Substitutions in a minibinder against a Bacteroidota cold shock domain-containing protein

The starting design was an 88-residue minibinder that laid its strands against a cold shock domain-containing protein from Bacteroidota. All structures and binding effects described here were computed rather than measured.

Target sequence: MFGGSSKASAKHTPTSSGGKKTGTIRYFNYKKGYGFIESKQMETDVFVHVKDLESRVRKGDTVRFSIVEEPKGPRATQVEVV

Starting binder: EIIFSESGAEAAAQAKALVRRIFPGARIERPTAYVDDDGNYFFRARLSNVDPARVRSVRIRDGFVSFEVEAEDLDDDTADVNIEFSRQ

Predicted structure:
Amino acid sequence: MFGGSSKASAKHTPTSSGGKKTGTIRYFNYKKGYGFIESKQMETDVFVHVKDLESRVRKGDTVRFSIVEEPKGPRATQVEVV
Amino acid sequence: EIIFSESGAEAAAQAKALVRRIFPGARIERPTAYVDDDGNYFFRARLSNVDPARVRSVRIRDGFVSFEVEAEDLDDDTADVNIEFSRQ
């Protein structure tokens, strides 16, 4: 039940464009080092690599993240549990 | 078969086509993919008109490409899938 740490990091993020988004971790595999975030602000689920996590996540965690649009696909960065 | 690309859009199209071959009656919703620095594809979609148990049991080999499928049942005929296409 108590898996995640809830840290009150209310500091602003200096990301100026793209804005922050909120979503839910729907899949994460630490052995493979990746997962996907579902967000109502996105048309599709968003890939996240373990290197882009600011804290450890579990399936079902609500996260805040920034999006990077690249030819390789959309990718979440600066992903943190909220 | 699968020709590894640096394009996420091409990767999503290739993965969707393969899923359609395996499950010809499936509806594939919100397909998306990302291509990592090694060229591996990470594909995610919602499949409907499928049997989730069969989705979980699929095993596919295509030359030197390995498939790892993980599925989460959402309904009797619907599952979210996460598929990694890795080189050999």

The binder's Phe42 sat on an aromatic patch formed by target Tyr34, Phe36 and Phe47. Binder Tyr34 lay between target Phe47 and a stretch that included Lys72, Gly73 and Arg75, while binder Gly8 and Val35 made backbone hydrogen bonds to target Pro71 and Lys72, respectively. Salt bridges ringed this center, among them binder Arg30 and Arg44 to target Asp45, and binder Glu68 and Glu84 to target Lys32.

Each mutant was compared with the parent sequence, meaning the best design up to that point. All substitutions were in the binder.

Mutant 1. With Phe42→Ala, Arg54→Leu and Ser66→Asn, predicted affinity was lower. Alanine still touched target Tyr34 and Phe36 but no longer reached Phe47. Positions 54 and 66 had no lasting target contact before or after, so poorer coverage of the aromatic patch was the likeliest cause.

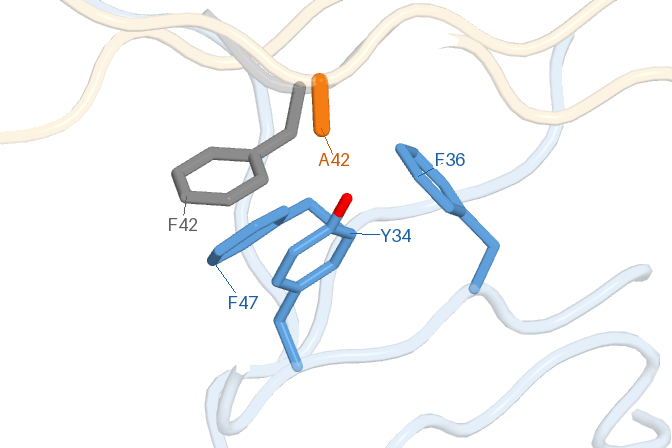
Phe42→Ala beside target Tyr34, Phe36 and Phe47, with the old side chain gray, the new one orange and target residues blue. Each close-up shows one of several predicted models, with close polar atoms joined by dashes; only those that persist from model to model count as bonds in the text.

Mutant 2. Arg44→Glu with Glu84→Tyr was predicted to bind much more weakly. Glu44 found a salt bridge with target Arg26, but put a negative charge beside Asp45, the arginine's former partner. Tyr84 kept contact with target Lys32 without the charge pairing, and binder Gly8 lost its backbone bond to target Pro71. Repulsion at Asp45 plausibly contributed.

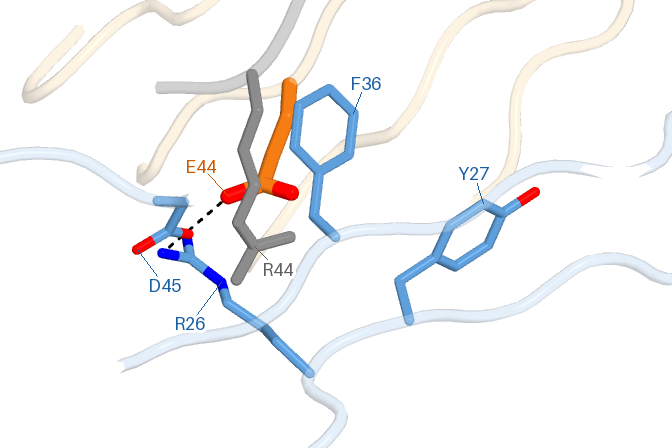
Arg44→Glu with target Arg26, Tyr27, Phe36 and Asp45.

Mutant 3. Arg30→Tyr, Val35→Ala and Ile83→Met gave a better predicted binder, which became the parent sequence. Tyr30 gave up arginine's contacts with target Glu43, Thr44 and Asp45 and rested against Ser9, Ala10 and Lys11 near the target's N terminus. Ala35 kept the backbone bond to target Lys72, and Met83 made no lasting contact. No single substitution could be credited, and the contacts did not clearly explain the gain.

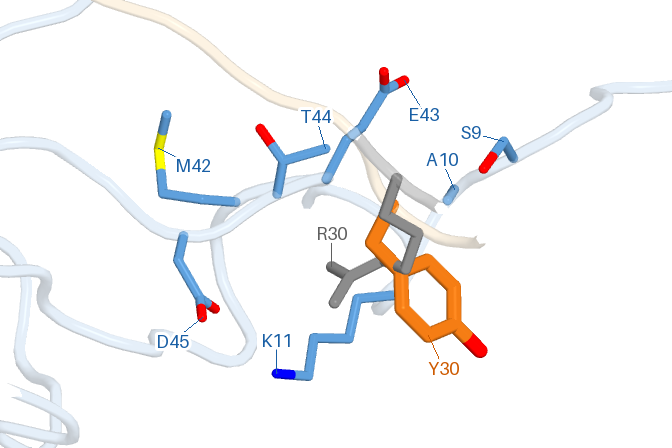
Arg30→Tyr with target Ser9 to Lys11 and Met42 to Asp45.

Mutant 4. Predicted affinity was far lower with Tyr30→Asp and Ala35→Trp, and the model could not place the binder reliably. Aspartate may have been repelled by target Glu43 and Asp45, or tryptophan may have crowded the backbone pairing with Lys72.

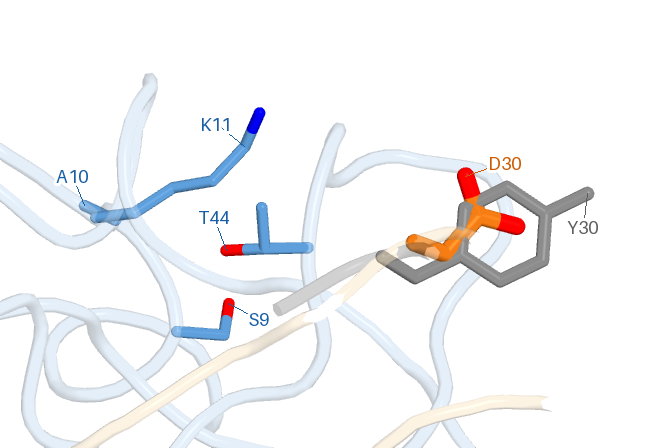
Tyr30→Asp with target Ser9, Ala10, Lys11 and Thr44.

Mutant 5. Arg44→Glu with Glu68→Arg made a much poorer predicted binder, with no trustworthy binding mode. In the parent sequence these residues had paired with target Asp45 and Lys32, respectively. Reversing both charges presumably turned attraction into repulsion at each site.

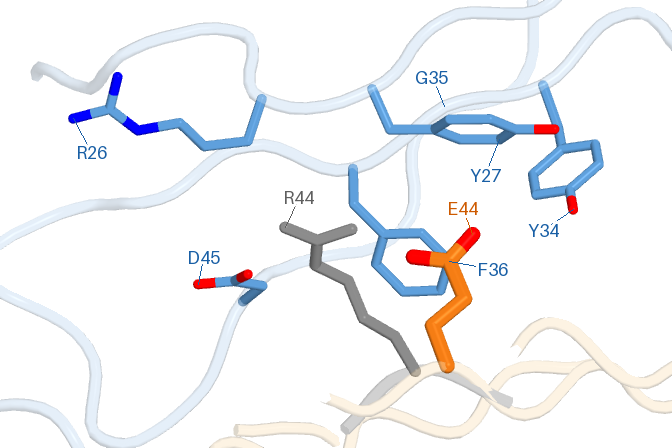
Arg44→Glu overlaid on the parent pose, near target Arg26, Phe36 and Asp45.

Mutant 6. The combination of Ser7→Thr, Tyr30→Arg and Phe42→Pro was predicted to bind far more weakly. Thr7 only grazed the target, as serine had, and Arg30 recovered its original contacts. Pro42 still touched the aromatic patch, but proline has no aromatic ring and tends to disrupt strands, which may explain the size of the drop.

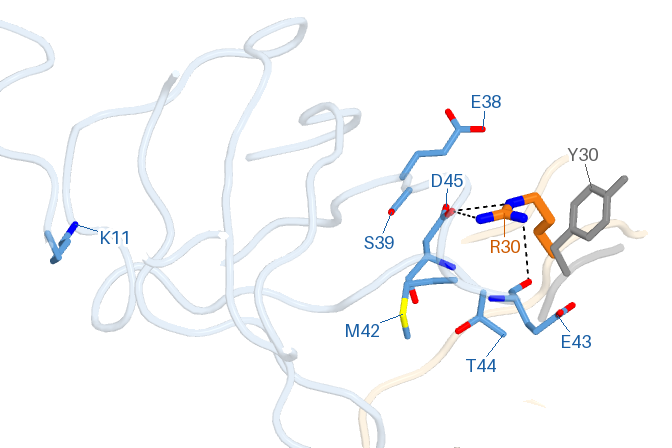
Tyr30→Arg with target Lys11, Glu43, Thr44 and Asp45.

Mutant 7. For Tyr30→Arg with Phe42→Tyr, predicted affinity was lower. Tyr42 covered the same target rings as phenylalanine, while Arg30 left the N-terminal segment and rejoined target Asp45. Either the return to arginine or an added hydroxyl on the nonpolar patch could have been responsible.

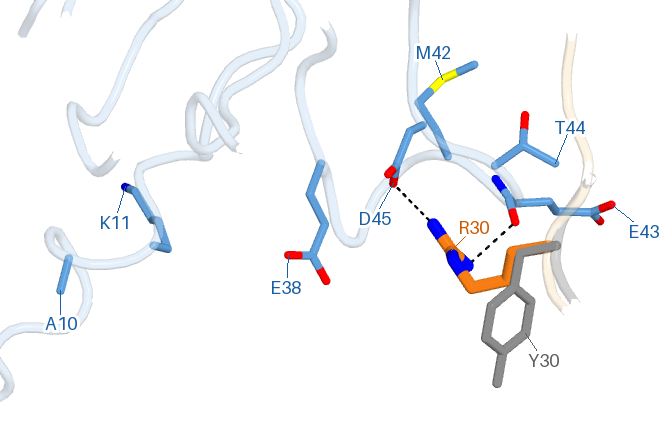
Tyr30→Arg with target Ala10, Lys11 and Glu43 to Asp45.

Mutant 8. Ser7→Glu, Glu29→Arg and Glu72→Leu left predicted affinity much lower, and the binder's position became uncertain. Leucine could not preserve Glu72's salt bridge with target Lys59. Ser7 had only brushed the target and Glu29 had no stable contact with it, so the lost bridge was the most visible cost, though perhaps not the only one.

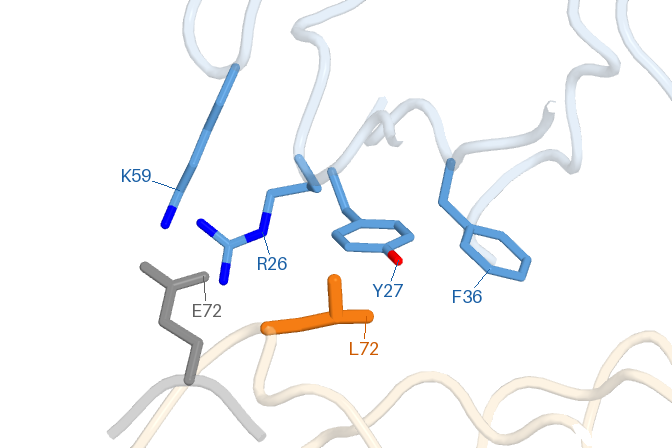
Glu72→Leu with target Arg26, Tyr27, Phe36 and Lys59.

Mutant 9. Tyr30→Arg with Glu84→Phe was a poorer predicted binder. Phe84 lay against target Lys32 in place of a salt bridge, and Arg30 again paired with target Asp45. Restoring that pair had still not come with any predicted benefit.

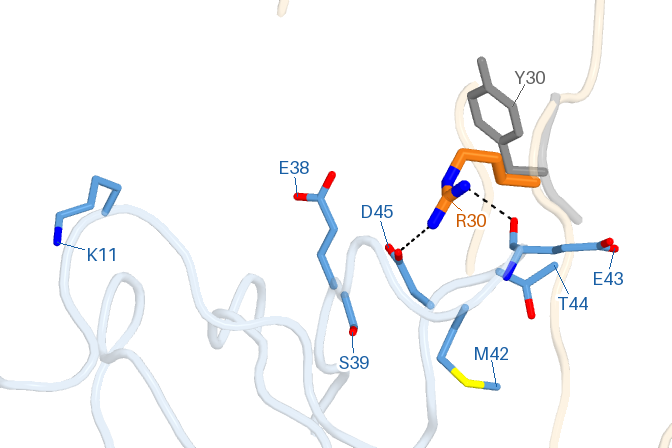
Tyr30→Arg near target Lys11, Glu38 and Glu43 to Asp45.

Mutant 10. With Ser7→Tyr, Ala35→Asp and Asp37→Gln, the design was predicted to bind much more weakly, and no dependable pose emerged. Asp37 had no lasting contact in this parent sequence, but Ser7 and Ala35 both adjoined target Lys72. A bulky ring there, or a strand-disfavoring aspartate, may have upset the backbone pairing.

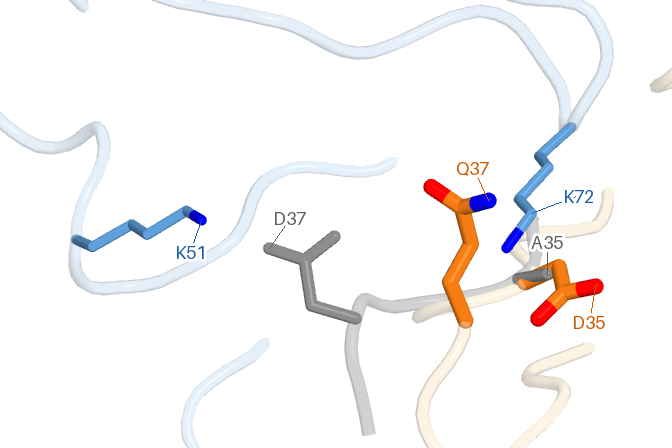
Asp37→Gln and Ala35→Asp overlaid on the parent pose, with target Lys51 and Lys72.

Mutant 11. Ala35→Gly, Phe42→Lys and Glu84→Gln produced a far poorer predicted binder that the model could not dock with confidence. Lysine would have put a charge on the aromatic patch, glycine could have loosened the strand bonded to target Lys72, and glutamine could not form a salt bridge with target Lys32.

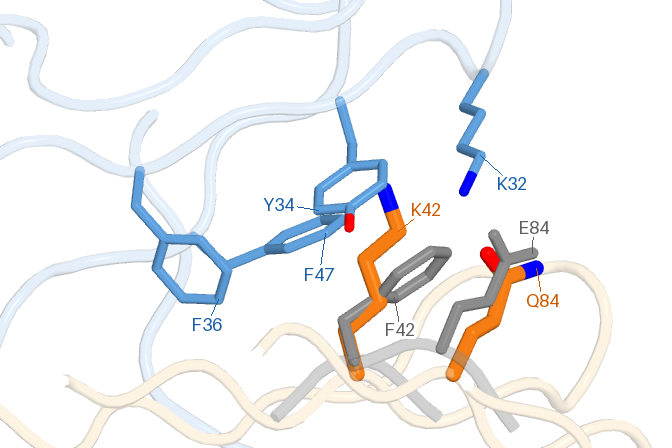
Phe42→Lys and Glu84→Gln overlaid on the parent pose, with target Lys32, Tyr34, Phe36 and Phe47.

Mutant 12. With Ser7→Thr and Glu84→Phe, predicted affinity was higher, and both were carried into the new parent sequence. Thr7 now sat against target Pro71, and Phe84 against target Lys32, whose long hydrocarbon stem can suit a ring. Binder Glu68 still supplied that lysine's counter-charge, although binder Glu70 lost a hydrogen bond to target Asn29. Each substitution had already appeared in a poorer mutant containing Arg30, suggesting that their companions had held them back.

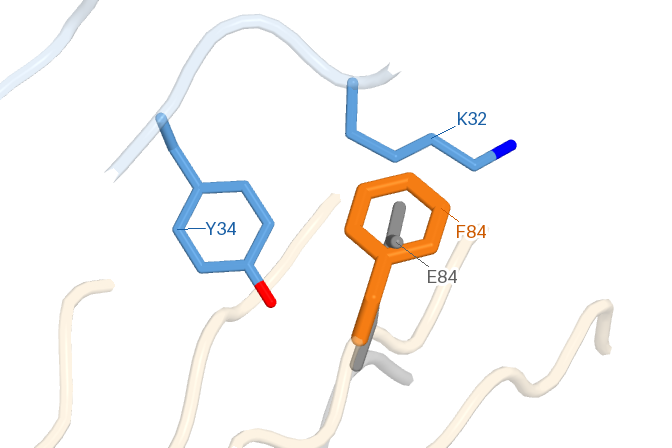
Glu84→Phe with target Lys32 and Tyr34.

Mutant 13. Tyr30→Arg with Phe42→Ala was predicted to bind more weakly. Tyr30 had only skimmed target Glu43 and Thr44 in this parent sequence, and arginine regained its original contacts. Ala42 reached the same target rings as phenylalanine, but presumably buried much less surface.

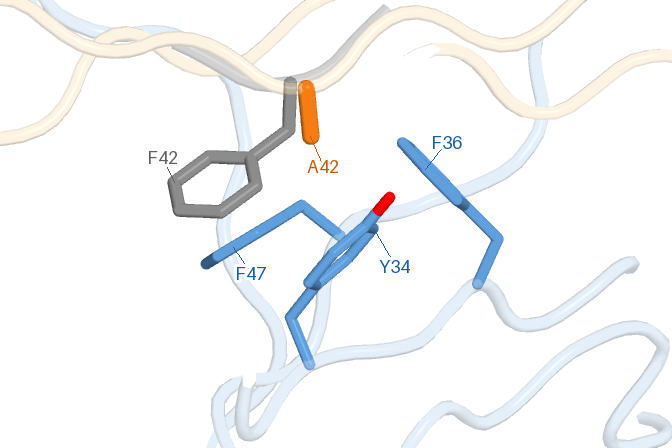
Phe42→Ala with target Tyr34, Phe36 and Phe47.

Mutant 14. Predicted affinity was far lower for Tyr34→Lys, Asp37→Ser and Glu70→Arg, with no reliable placement. Binder Tyr34 had nestled against target Phe47, Lys72 and Gly73 and hydrogen-bonded to target Glu70 and Arg75, a dual role lysine would struggle to fill. The other substitutions removed the side chains that formed a salt bridge to target Lys72 and a hydrogen bond to target Tyr27.

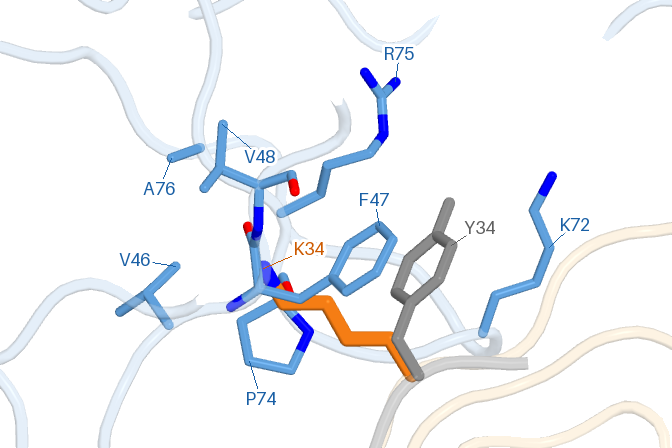
Tyr34→Lys overlaid on the parent pose, near target Phe47, Lys72, Pro74 and Arg75.

Mutant 15. Tyr34→Trp, Glu70→Arg and Asn82→Lys gave a much poorer predicted binder, its binding mode unresolved. Tryptophan was aromatic but larger, and lacked tyrosine's hydroxyl. Binder Glu70 and Asn82 had both touched target Tyr27, and long positive side chains may have fitted poorly there.

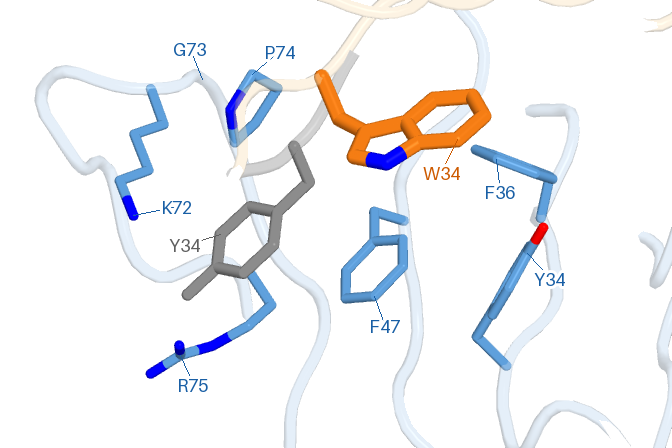
Tyr34→Trp with target Phe47 and Lys72 to Arg75.

Mutant 16. Pro31→Ala with Asp76→Asn was predicted to bind far more weakly. Position 31 only grazed target Thr44 either way, position 76 made no lasting contact, and binder Thr32 lost its contact with Thr44. That hardly explained so large a drop, although altered binder loops might have contributed.

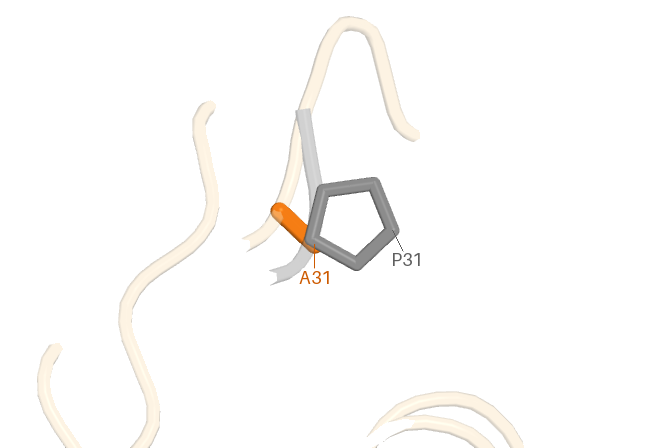
Pro31→Ala, with no target residue near enough to be drawn.

Mutant 17. For Ala33→Asn, Glu68→Gly and Asn82→Met, predicted affinity was much lower and the pose was uncertain. Glycine removed the remaining acidic partner of target Lys32 and may have weakened its own strand. Changes beside target Tyr27 (position 82) and Lys72 to Pro74 (position 33) could also have mattered.

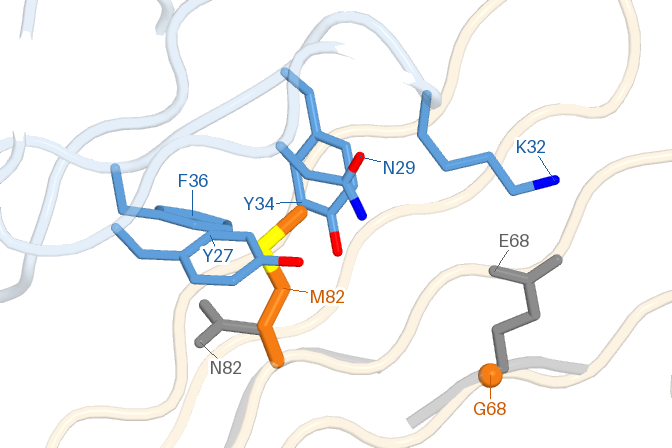
Asn82→Met and Glu68→Gly overlaid on the parent pose, near target Tyr27, Asn29 and Lys32.

The best design overall was mutant 12, a better predicted binder than the start, with a confidently modelled interface. It carried Ser7→Thr, Arg30→Tyr, Val35→Ala, Ile83→Met and Glu84→Phe.

Final binder: EIIFSETGAEAAAQAKALVRRIFPGARIEYPTAYADDDGNYFFRARLSNVDPARVRSVRIRDGFVSFEVEAEDLDDDTADVNMFFSRQ

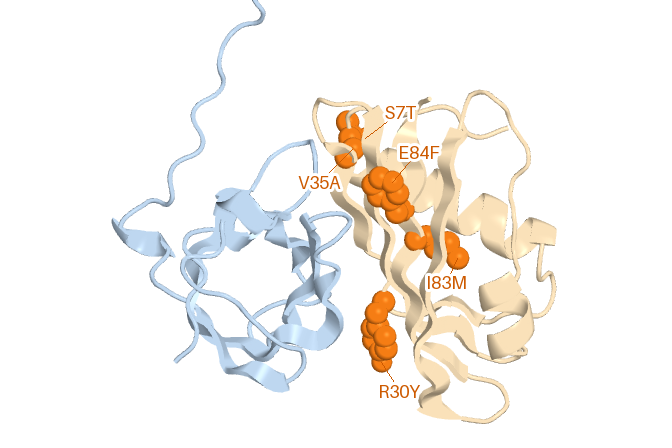
The final complex, with the target pale blue, the binder pale orange and side chains that differ from the start as orange spheres.

For this target, the predictions favored an aromatic center: binder Phe42 on target Tyr34, Phe36 and Phe47, and binder Tyr34 combining ring contact with hydrogen bonds to target Glu70 and Arg75. Nearby, binder Gly8 and Ala35 held the backbone of target Pro71 and Lys72, with small Thr7 alongside.

Around that center they favored complementary charges, with binder Arg44 facing target Asp45 and binder Asp37, Glu68 and Glu72 facing target Lys72, Lys32 and Lys59, respectively. Binder Glu70 and Asn82 covered target Tyr27, and Phe84 offered Lys32 a nonpolar surface. Not every salt bridge seemed worth keeping, since every return from Tyr30 to arginine accompanied lower predicted affinity.

The predictions argued against replacing binder Tyr34 or Phe42, reversing charges at 44, 68 or 70, and putting tryptophan, aspartate or glycine at 35. Because no substitution was tried alone, each of these preferences remained an inference from combined changes.